Point mutations in a 64-residue minibinder against a 4'-phosphopantetheinyl transferase domain-containing protein

The target was the 4'-phosphopantetheinyl transferase domain-containing protein from Teratosphaeriaceae.

Target sequence: MPIRPFPFALGIGTDIVRASRIRTIILKGEGEGTARTKHLYRFMNHLLSSREQLMFWDKFEGTRNVYGPKLGKATEWLAGRWAAKEAVIKAVQYRDLSFLDVQILPSKPAQMSSPVYALILDKPAAARNTNIKVAPLSLRTDFAAPEKVTSDDAKEREGHDDASGQQRDGLAIAYEVQDDDPDGQVAKVNISHDGEYVTAVCLAADQPREGDVGGEAAAWEP

Starting binder sequence: MSEALRLALRMLRRAGDEDRMFEMLGVVGIDEQSEEELREFLRDSLSAEDIEAFLAQWRADRAR

Co-folded model of the target and the binder:
């Protein structure tokens, strides 16, 4: 018997990213004063949905951290999302996906699998002609909120009681524009890193082919 | 994201040029460049046919 084909309608994809590429983008505006975040926000707006951007800011809590003590982790996180989305796109090349057609979301703990999974949207995200993404960089910095995590930094804050409750308002605005109604297919992804490298792998349902068995027979017989 | 940017990223991915993809997403604002600057930016990464297809879409996006 000659070569036996792989009998499952599964696609596999992988990608590897040098984190320094992302760090270069984050730091590109160094020395530009209030415009320093321009490149970071441009990159994030093209790579991440609103929901994913909220996850990023929820984790890193503001530009002070990203341009400071959390630069390395923020870089690694973004590189991971790049690698994961590239892996997904490669796994299902027949769909010709873009970054915003894919969301990398936290898995539920009860699933006992990779901490993230991919949601591949059924409809293209290209028609995001809404005005929600035109917020200035300073406005997004305000929405990202100053680091509340250092509130226990009891250092003599001349603590100015600034009614910065505005962070809540900014967060509320971001929540209102979140894409929270996605129809799509789930793909399995995993992200690893070591030093400057971040890699991801994706396994996803692929277009069925003649001779495929298992997944087709087990789940989708009408 | 504009249709031209989506198209460019697909083309650059097929060409295996992740460096240009990073620059296009984070550094180069395609709406801030001239056609000549964009053509030069992509010349070493994409075929002339692909570059002109990108520019056609880029013009169409701006005519909106």
């Amino acid at each position: 018997m000659p070569i036996r084909p792989f009998p499952f309608a599964l696609g596999i994809g992988t990608d590897i990213v040098r984190a320094s590429r992302i760090r270069t983008i984050i730091l590109k505006g160094e020395g530009e004063g209030t415009a320093r975040t321009k490149h970071l926000y441009r990159f994030m707006n093209h790579l991440l949905s609103s929901r994913e951007q909220l996850m990023f800011w929820d984790k890193f809590e503001g530009t002070r951290n990203v341009y400071g003590p959390k630069l390395g982790k923020a870089t690694e996180w973004l590189a991971g999302r790049w690698a994961a989305k590239e892996a997904v796109i490669k796994a299902v090349q027949y769909r010709d996906l873009s970054f915003l057609d894919v969301q990398i979301l936290p898995s539920k703990p009860a699933q006992m699998s990779s901490p993230v999974y991919a949601l591949i949207l059924d409809k293209p995200a290209a028609a995001r002609n809404t005005n929600i993404k035109v917020a200035p960089l300073s406005l997004r910095t305000d929405f990202a909120a100053p680091e509340k995590v250092t509130s226990d930094d009891a250092k003599e804050r001349e603590g100015h009681d600034d009614a910065s409750g505005q962070q809540r308002d900014g967060l509320a605005i971001a929540y209102e524009v979140q894409d929270d109604d996605p129809d799509g297919q789930v793909a399995k992804v995993n992200i690893s890193h070591d030093g400057e490298y971040v890699t991801a792998v994706c396994l996803a349902a692929d277009q069925p082919r003649e001779g495929d068995v298992g997944g087709e027979a087990a789940a989708w017989e009408p | 994201m504009s249709e031209a940017l989506r198209l460019a990223l697909r083309m650059l991915r097929r060409a295996g040029d992740e460096d240009r993809m990073f620059e296009m997403l984070g550094v180069v604002g395609i709406d801030e460049q001239s056609e000549e600057e964009l053509r030069e930016f992509l010349r070493d990464s994409l075929s002339a046919e692909d570059i002109e297809a990108f520019l056609a879409q880029w013009r169409a996006d701006r005519a909106r």

All structures and all binding outcomes described here were computed; none was measured in an experiment.

1. The first mutation, M11L, lay in helix 1 of the binder. In the starting design, M11 made no steady contact with the target. The mutant was favored by the calculation and became the running best, so L11 was carried forward. L11 did not touch the target steadily either. The one gain was elsewhere, a salt bridge between binder E18 and target R21. The contacts therefore do not explain the result directly.

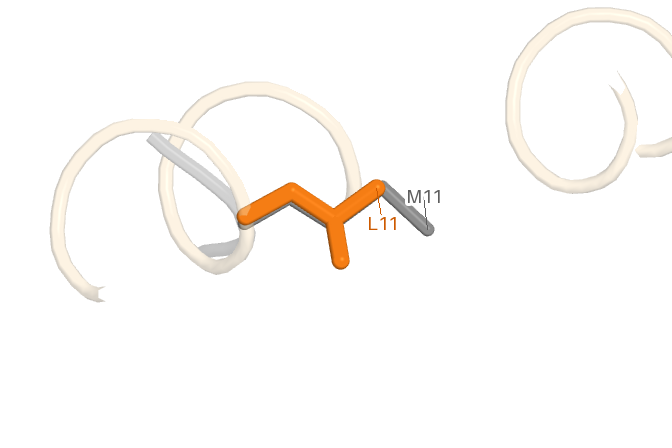
Close-up of M11L, with the old side chain in gray and the new one in orange; no target residue, which would be blue, is close enough to be drawn. Throughout, dashed lines are the polar contacts of just the one model drawn; the discussion ignores those that don't recur across predictions.

2. F22L changed a helix 2 residue that sat against the target's V17, R21, I22, I25, F43 and W82. The mutant was expected to be a stronger binder than the running best, and L22 was carried forward with L11. L22 kept its packing on target I22, I25, F43 and W82 but gave up V17 and R21. Nearby, binder L25 reached target L47 and V27 reached I25, while the E18 salt bridge with R21 disappeared. A smaller, purely aliphatic side chain may simply suit this greasy patch better than a phenyl ring.

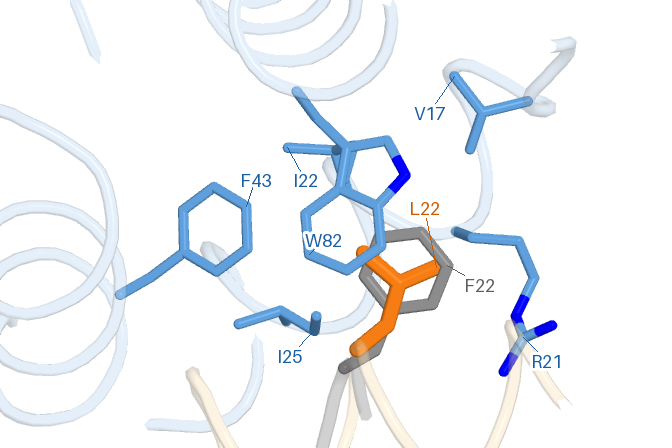
Close-up of F22L with target residues V17, R21, I22, I25, F43 and W82.

3. V27E was made near the end of helix 2, where V27 packed on the target's I25 and K28 and its backbone hydrogen-bonded to R42. The mutation was predicted to be harmless, ranking level with the running best, which stayed as it was. E27 formed salt bridges with target R21 and K28 and still packed on I25 and K28, but the backbone bond to R42 was gone, as was the packing of binder L25 on L47. The new charge pairing, well matched to a basic patch, may have been offset by these losses.

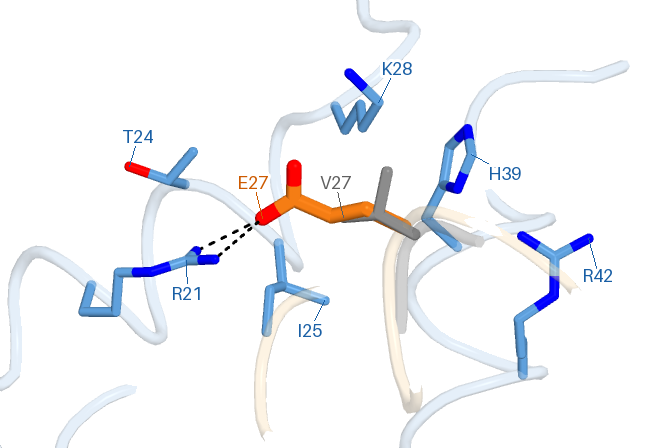
Close-up of V27E with target residues R21, T24, I25, K28, H39 and R42.

4. M1L altered the first residue of the binder, in a loop, where M1 packed on target H46. This mutant ranked worse than the running best and was not carried forward. L1 made only slight contact with H46, and two other contacts faded: binder L25 with target L47, and V27 with I25. Leucine is shorter than methionine, so reduced reach is a plausible cause.

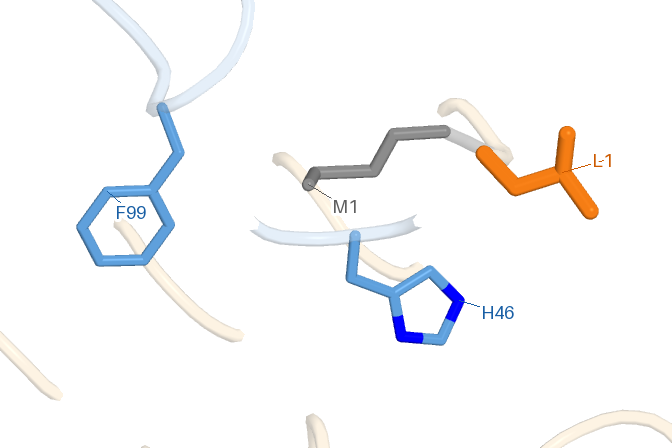
Close-up of M1L with target residues H46 and F99.

5. E18D + L22F changed two helix 2 residues together. E18 hydrogen-bonded to and packed on target W82 but lay near the like-charged D15; L22 packed on I22, I25, F43 and W82. The calculation disfavored the pair, and the running best was unchanged. D18 retained only a faint contact with target R21. F22 regained V17 and R21 but lost F43, and binder D19 no longer packed on R21. The shorter acid at position 18 may have cost the W82 contacts, though the two mutations cannot be judged separately here.

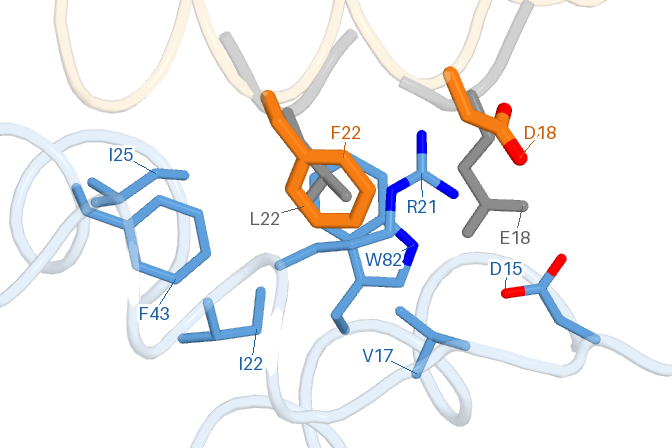
Close-up of E18D + L22F with target residues D15, V17, R21, I22, I25, F43 and W82.

6. L22M replaced the same helix 2 leucine, still packed on target I22, I25, F43 and W82, with methionine. No real difference from the running best was predicted, and L22 was retained. M22 packed on V17, I22, I25 and W82, exchanging F43 for V17. Binder L25 also lost its packing on F43 and L47, and E18 came close to the like-charged E86. Both side chains are nonpolar and similar in size, which fits the near-equal ranking.

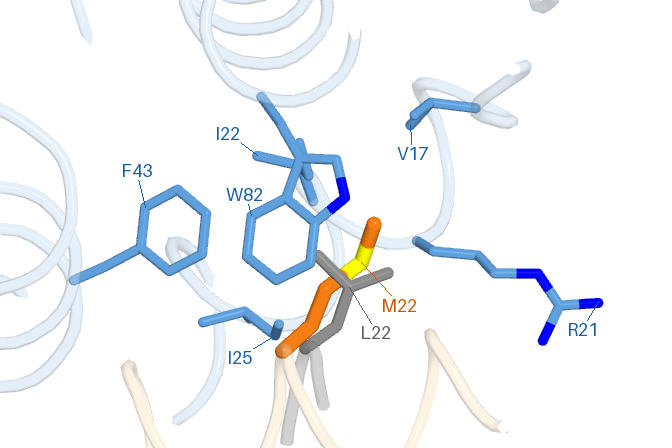
Close-up of L22M with target residues V17, R21, I22, I25, F43 and W82.

7. L22M + E32D combined that methionine with a change in a binder loop, where E32 formed salt bridges with target K38 and R42. The double mutant was predicted to be harmless, and neither mutation was carried forward. M22 touched V17 as well as I22, I25, F43 and W82. D32 scarcely met R42, perhaps because aspartate is shorter. Binder E18 gained a salt bridge with target K90 but neared E86 and left W82, while L25 lost F43 and L47. In this background, the weakened charge pairing at position 32 carried no clear predicted cost.

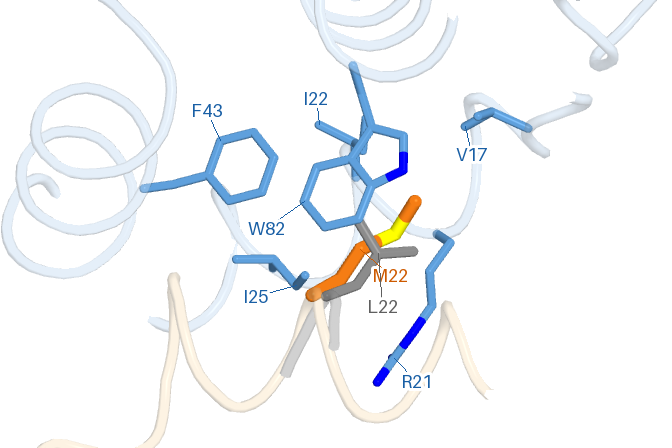
Close-up of L22M, from the mutant L22M + E32D, with target residues V17, R21, I22, I25, F43 and W82.

8. G26N placed a side chain on a helix 2 glycine whose backbone hydrogen-bonded to target H39. The mutant ranked far worse than the running best, which kept G26. N26 packed on target I25, and its backbone bonded to K28 instead of H39. Binder D19 and E23 gained contacts with R21, but L22 lost F43, and L25 lost both its backbone bond to H46 and its packing on L47. The added bulk, where glycine has no side chain, may have disturbed this close approach.

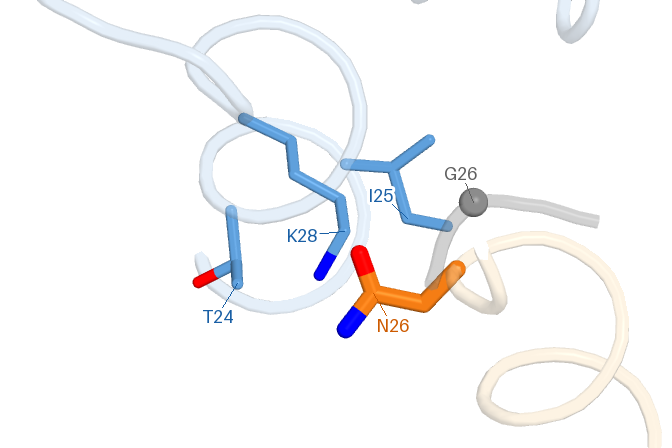
Close-up of G26N, with the old binder laid onto the new pose and target residues T24, I25 and K28.

9. R13I removed a helix 1 arginine that formed a salt bridge with target E86 and packed on I89. It was predicted to be strongly harmful, and R13 stayed in the running best. The modelled complex did not settle into a placement that could be trusted, so no new contacts can be described. Isoleucine has no charge to offer E86, which may be part of the reason.

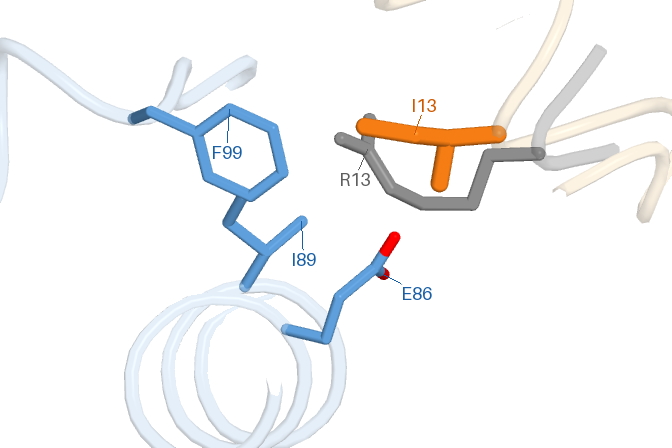
Close-up of R13I with target residues E86, I89 and F99.

10. V28G was made in the loop after helix 2, where V28 only grazed target R42. Despite that minor role, the mutant was expected to be a much weaker binder, and V28 was kept. G28 grazed R42 in the same way. The losses lay next door: binder L22 lost F43, while L25 lost its backbone bond to H46 and its packing on L47. Direct contacts at position 28 do not explain the result; glycine's greater flexibility may have disturbed its neighbors.

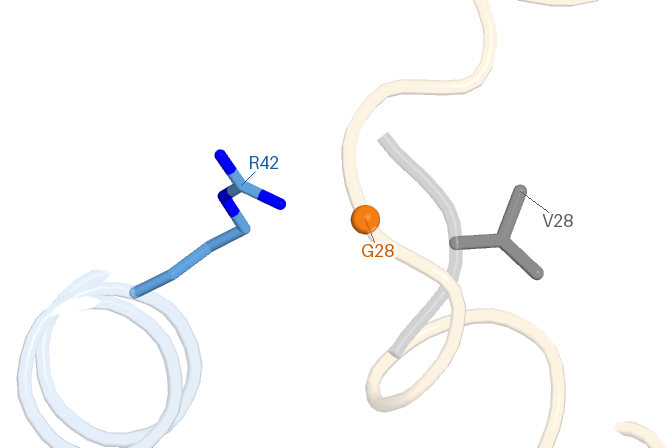
Close-up of V28G with target residue R42.

11. L22M + G29E paired the methionine, at the position packed on target I22, I25, F43 and W82, with a mutation at loop residue G29, which hardly met R42. The calculation placed this mutant level with the running best, and neither change was adopted. M22 packed on V17, R21, I22, I25, F43 and W82, and E29 formed a salt bridge with R42. Against these gains, binder M1 lost H46, E18 lost its packing on W82, and L25 lost F43. The gains and losses may roughly have cancelled.

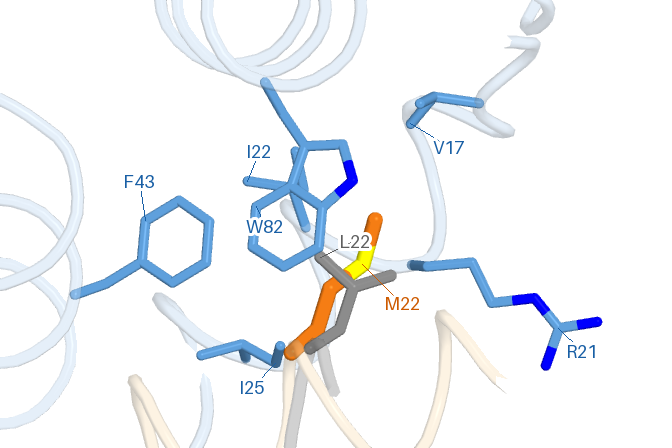
Close-up of L22M, from the mutant L22M + G29E, with target residues V17, R21, I22, I25, F43 and W82.

12. L25W enlarged a central helix 2 residue that packed on target F43, H46, L47, W82 and F99 and whose backbone hydrogen-bonded to H46. The mutant was strongly disfavored by the calculation, and L25 remained. W25 packed on the same target residues, but the backbone bond was lost. Binder M1 and L5 also came away from H46, and L9 from F99. The large indole ring may have crowded the helices off the surface.

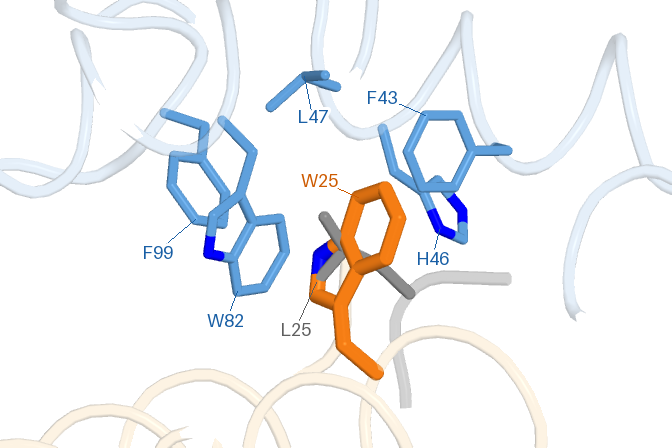
Close-up of L25W with target residues F43, H46, L47, W82 and F99.

13. E23R reversed a charge in helix 2, where E23 had only a marginal contact with target R21. The mutation was predicted to be harmless, and the running best kept E23. R23 made no steady contact with the target. Binder L25 lost L47, and V27 lost I25 and K28. With so little contact at position 23 beforehand, there may have been little to lose by placing a like charge near R21.

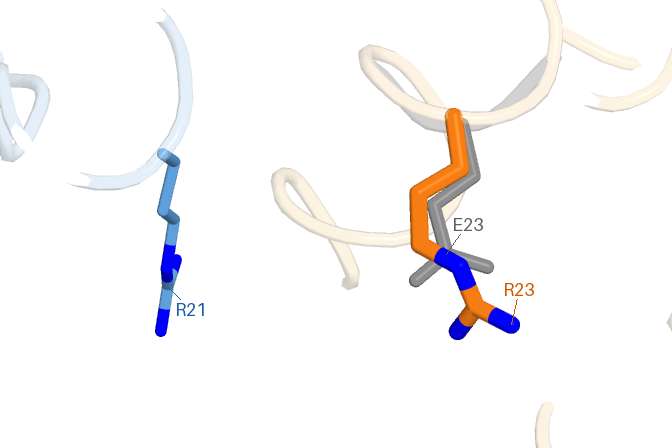
Close-up of E23R with target residue R21.

14. E18Q + L25A again changed two helix 2 residues. E18 bonded to and packed on target W82 while lying near D15; L25 packed on F43, H46, L47, W82 and F99, with a backbone bond to H46. The double mutant ranked better than the running best and replaced it, so Q18 and A25 joined L11 and L22. Q18 kept its W82 contacts and added a side-chain hydrogen bond to the backbone of target I16. A25 packed only on F43 and W82 but kept the backbone bond to H46, and binder E23 gained a salt bridge with R21. Removing a negative charge near D15 may have helped, but the two contributions were not separated.

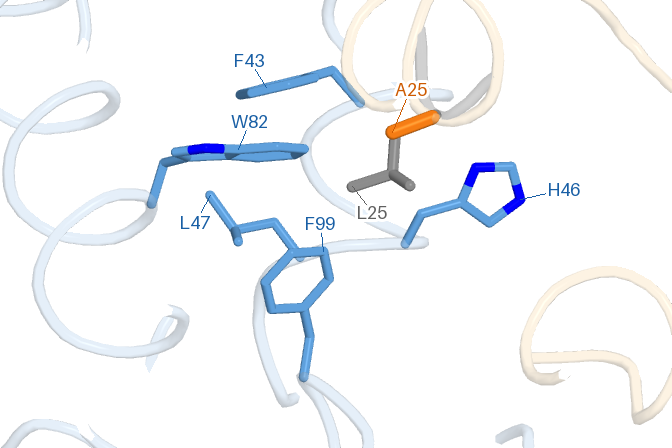
Close-up of L25A, from the mutant E18Q + L25A, with target residues F43, H46, L47, W82 and F99.

15. R13W + E32A removed two charged binder residues: R13, paired with target E86 and packed on it and I89, and E32, paired with K38 and R42. The mutant was predicted to be strongly harmful, and both original residues were retained. Once more the model gave no dependable placement, leaving no new contacts to interpret. Loss of charge pairing at both sites is a likely factor, but their shares are unknown.

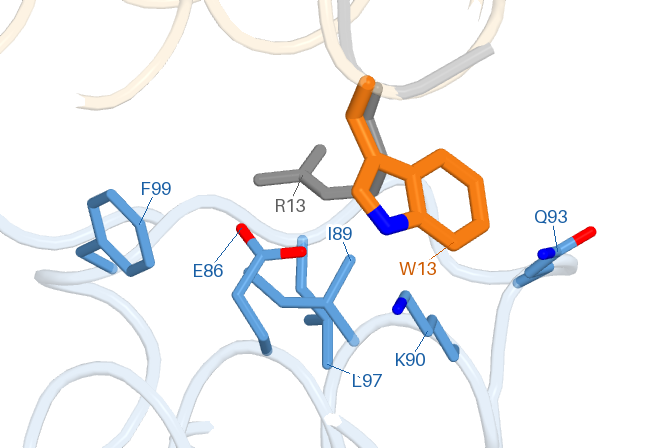
Close-up of R13W, from the mutant R13W + E32A, laid onto the earlier design's pose with target residues E86, I89, K90, Q93, L97 and F99.

16. R6Y + R10N altered two helix 1 arginines. R6 hydrogen-bonded to and packed on target S98 and formed a salt bridge with D101; R10 packed on and formed a salt bridge with D96. The pair ranked about level with the running best, which was left unchanged. Y6 formed a side-chain hydrogen bond to the backbone of H46 and packed on S98, F99 and L100, whereas N10 only brushed D96 and L97. Binder M1 lost H46 and F99. The aromatic contacts of tyrosine may have compensated for the lost charge pairs.

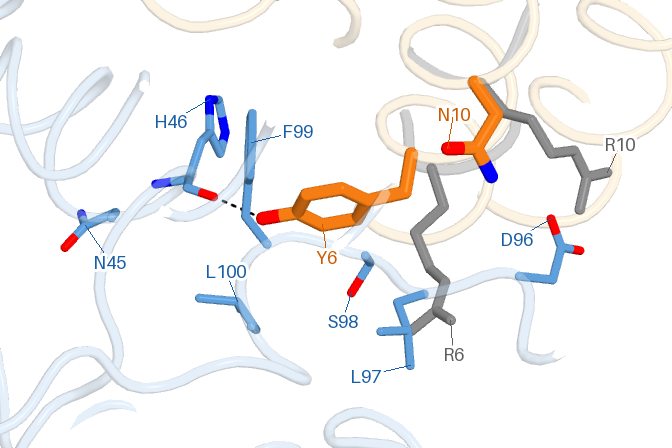
Close-up of R6Y + R10N with target residues N45, H46, D96, L97, S98, F99 and L100.

17. Q18I + V27N changed both ends of helix 2. Q18 bonded to W82 and the backbone of I16 and packed on W82; V27 packed on I25 and K28, with a backbone bond to R42. The calculation ranked this mutant far worse, and neither mutation was kept. The binder shifted on the target. I18 made only slight contact with R21, while N27 kept K28 and the backbone bond but lost I25. Elsewhere, binder M1 lost F99, E23 lost its salt bridge with R21, and A25 lost W82. Isoleucine cannot replace glutamine's hydrogen bonds, a possible cause, though the effects of the two mutations remain entangled.

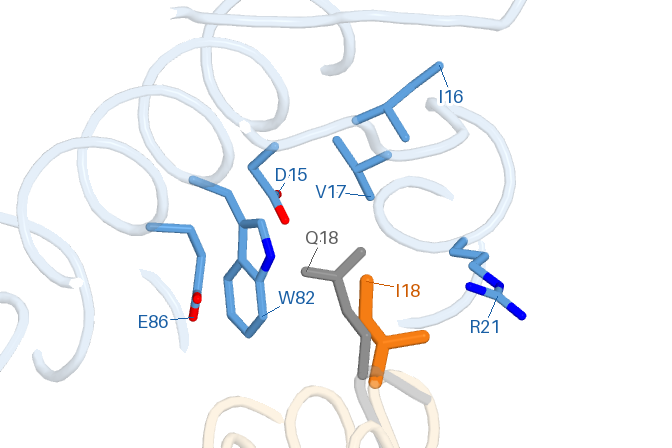
Close-up of Q18I, from the mutant Q18I + V27N, with target residues D15, I16, V17, R21, W82 and E86.

The overall best design was the mutant from paragraph 14, carrying M11L + F22L + E18Q + L25A. It ranked far better than the starting design, and its modelled interface was confident.

Final binder sequence: MSEALRLALRLLRRAGDQDRMLEMAGVVGIDEQSEEELREFLRDSLSAEDIEAFLAQWRADRAR

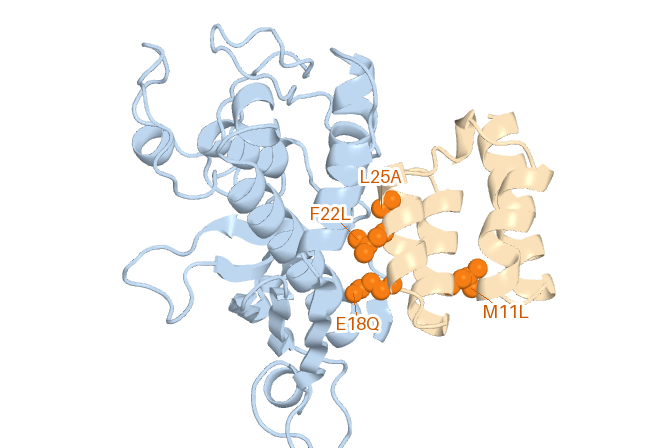
The whole final complex, with the target in pale blue, the binder in pale orange and the side chains that differ from the start as orange spheres.

Taken together, the predictions favor a binder whose helix 2 lies closely against the target's I22, I25, F43 and W82. Position 22 needs a medium-sized nonpolar side chain: leucine ranked above phenylalanine, and methionine was about equal. Position 25 did not tolerate tryptophan; alanine appeared in the best design, though only alongside E18Q. Glycine is preferred at 26 and valine over glycine at 28, even though V28 itself touches little.

At position 18, near target D15 and W82, glutamine is the favored choice, with the doubt that each mutation there came with another. In helix 1, arginine at 13 should be kept opposite E86, since both replacements left no dependable model, one of them alongside E32A. Arginines at 6 and 10 suit the acidic D101 and D96, but tyrosine plus asparagine served about as well. Methionine is preferred to leucine at 1.

Other sites look more permissive. Glutamate was harmless at 27, as was arginine at 23, and an acid at 32 can face K38 and R42. The features to avoid are bulk at 25 and 26, loss of the charge at 13, and, more tentatively, a shortened or nonpolar side chain at 18.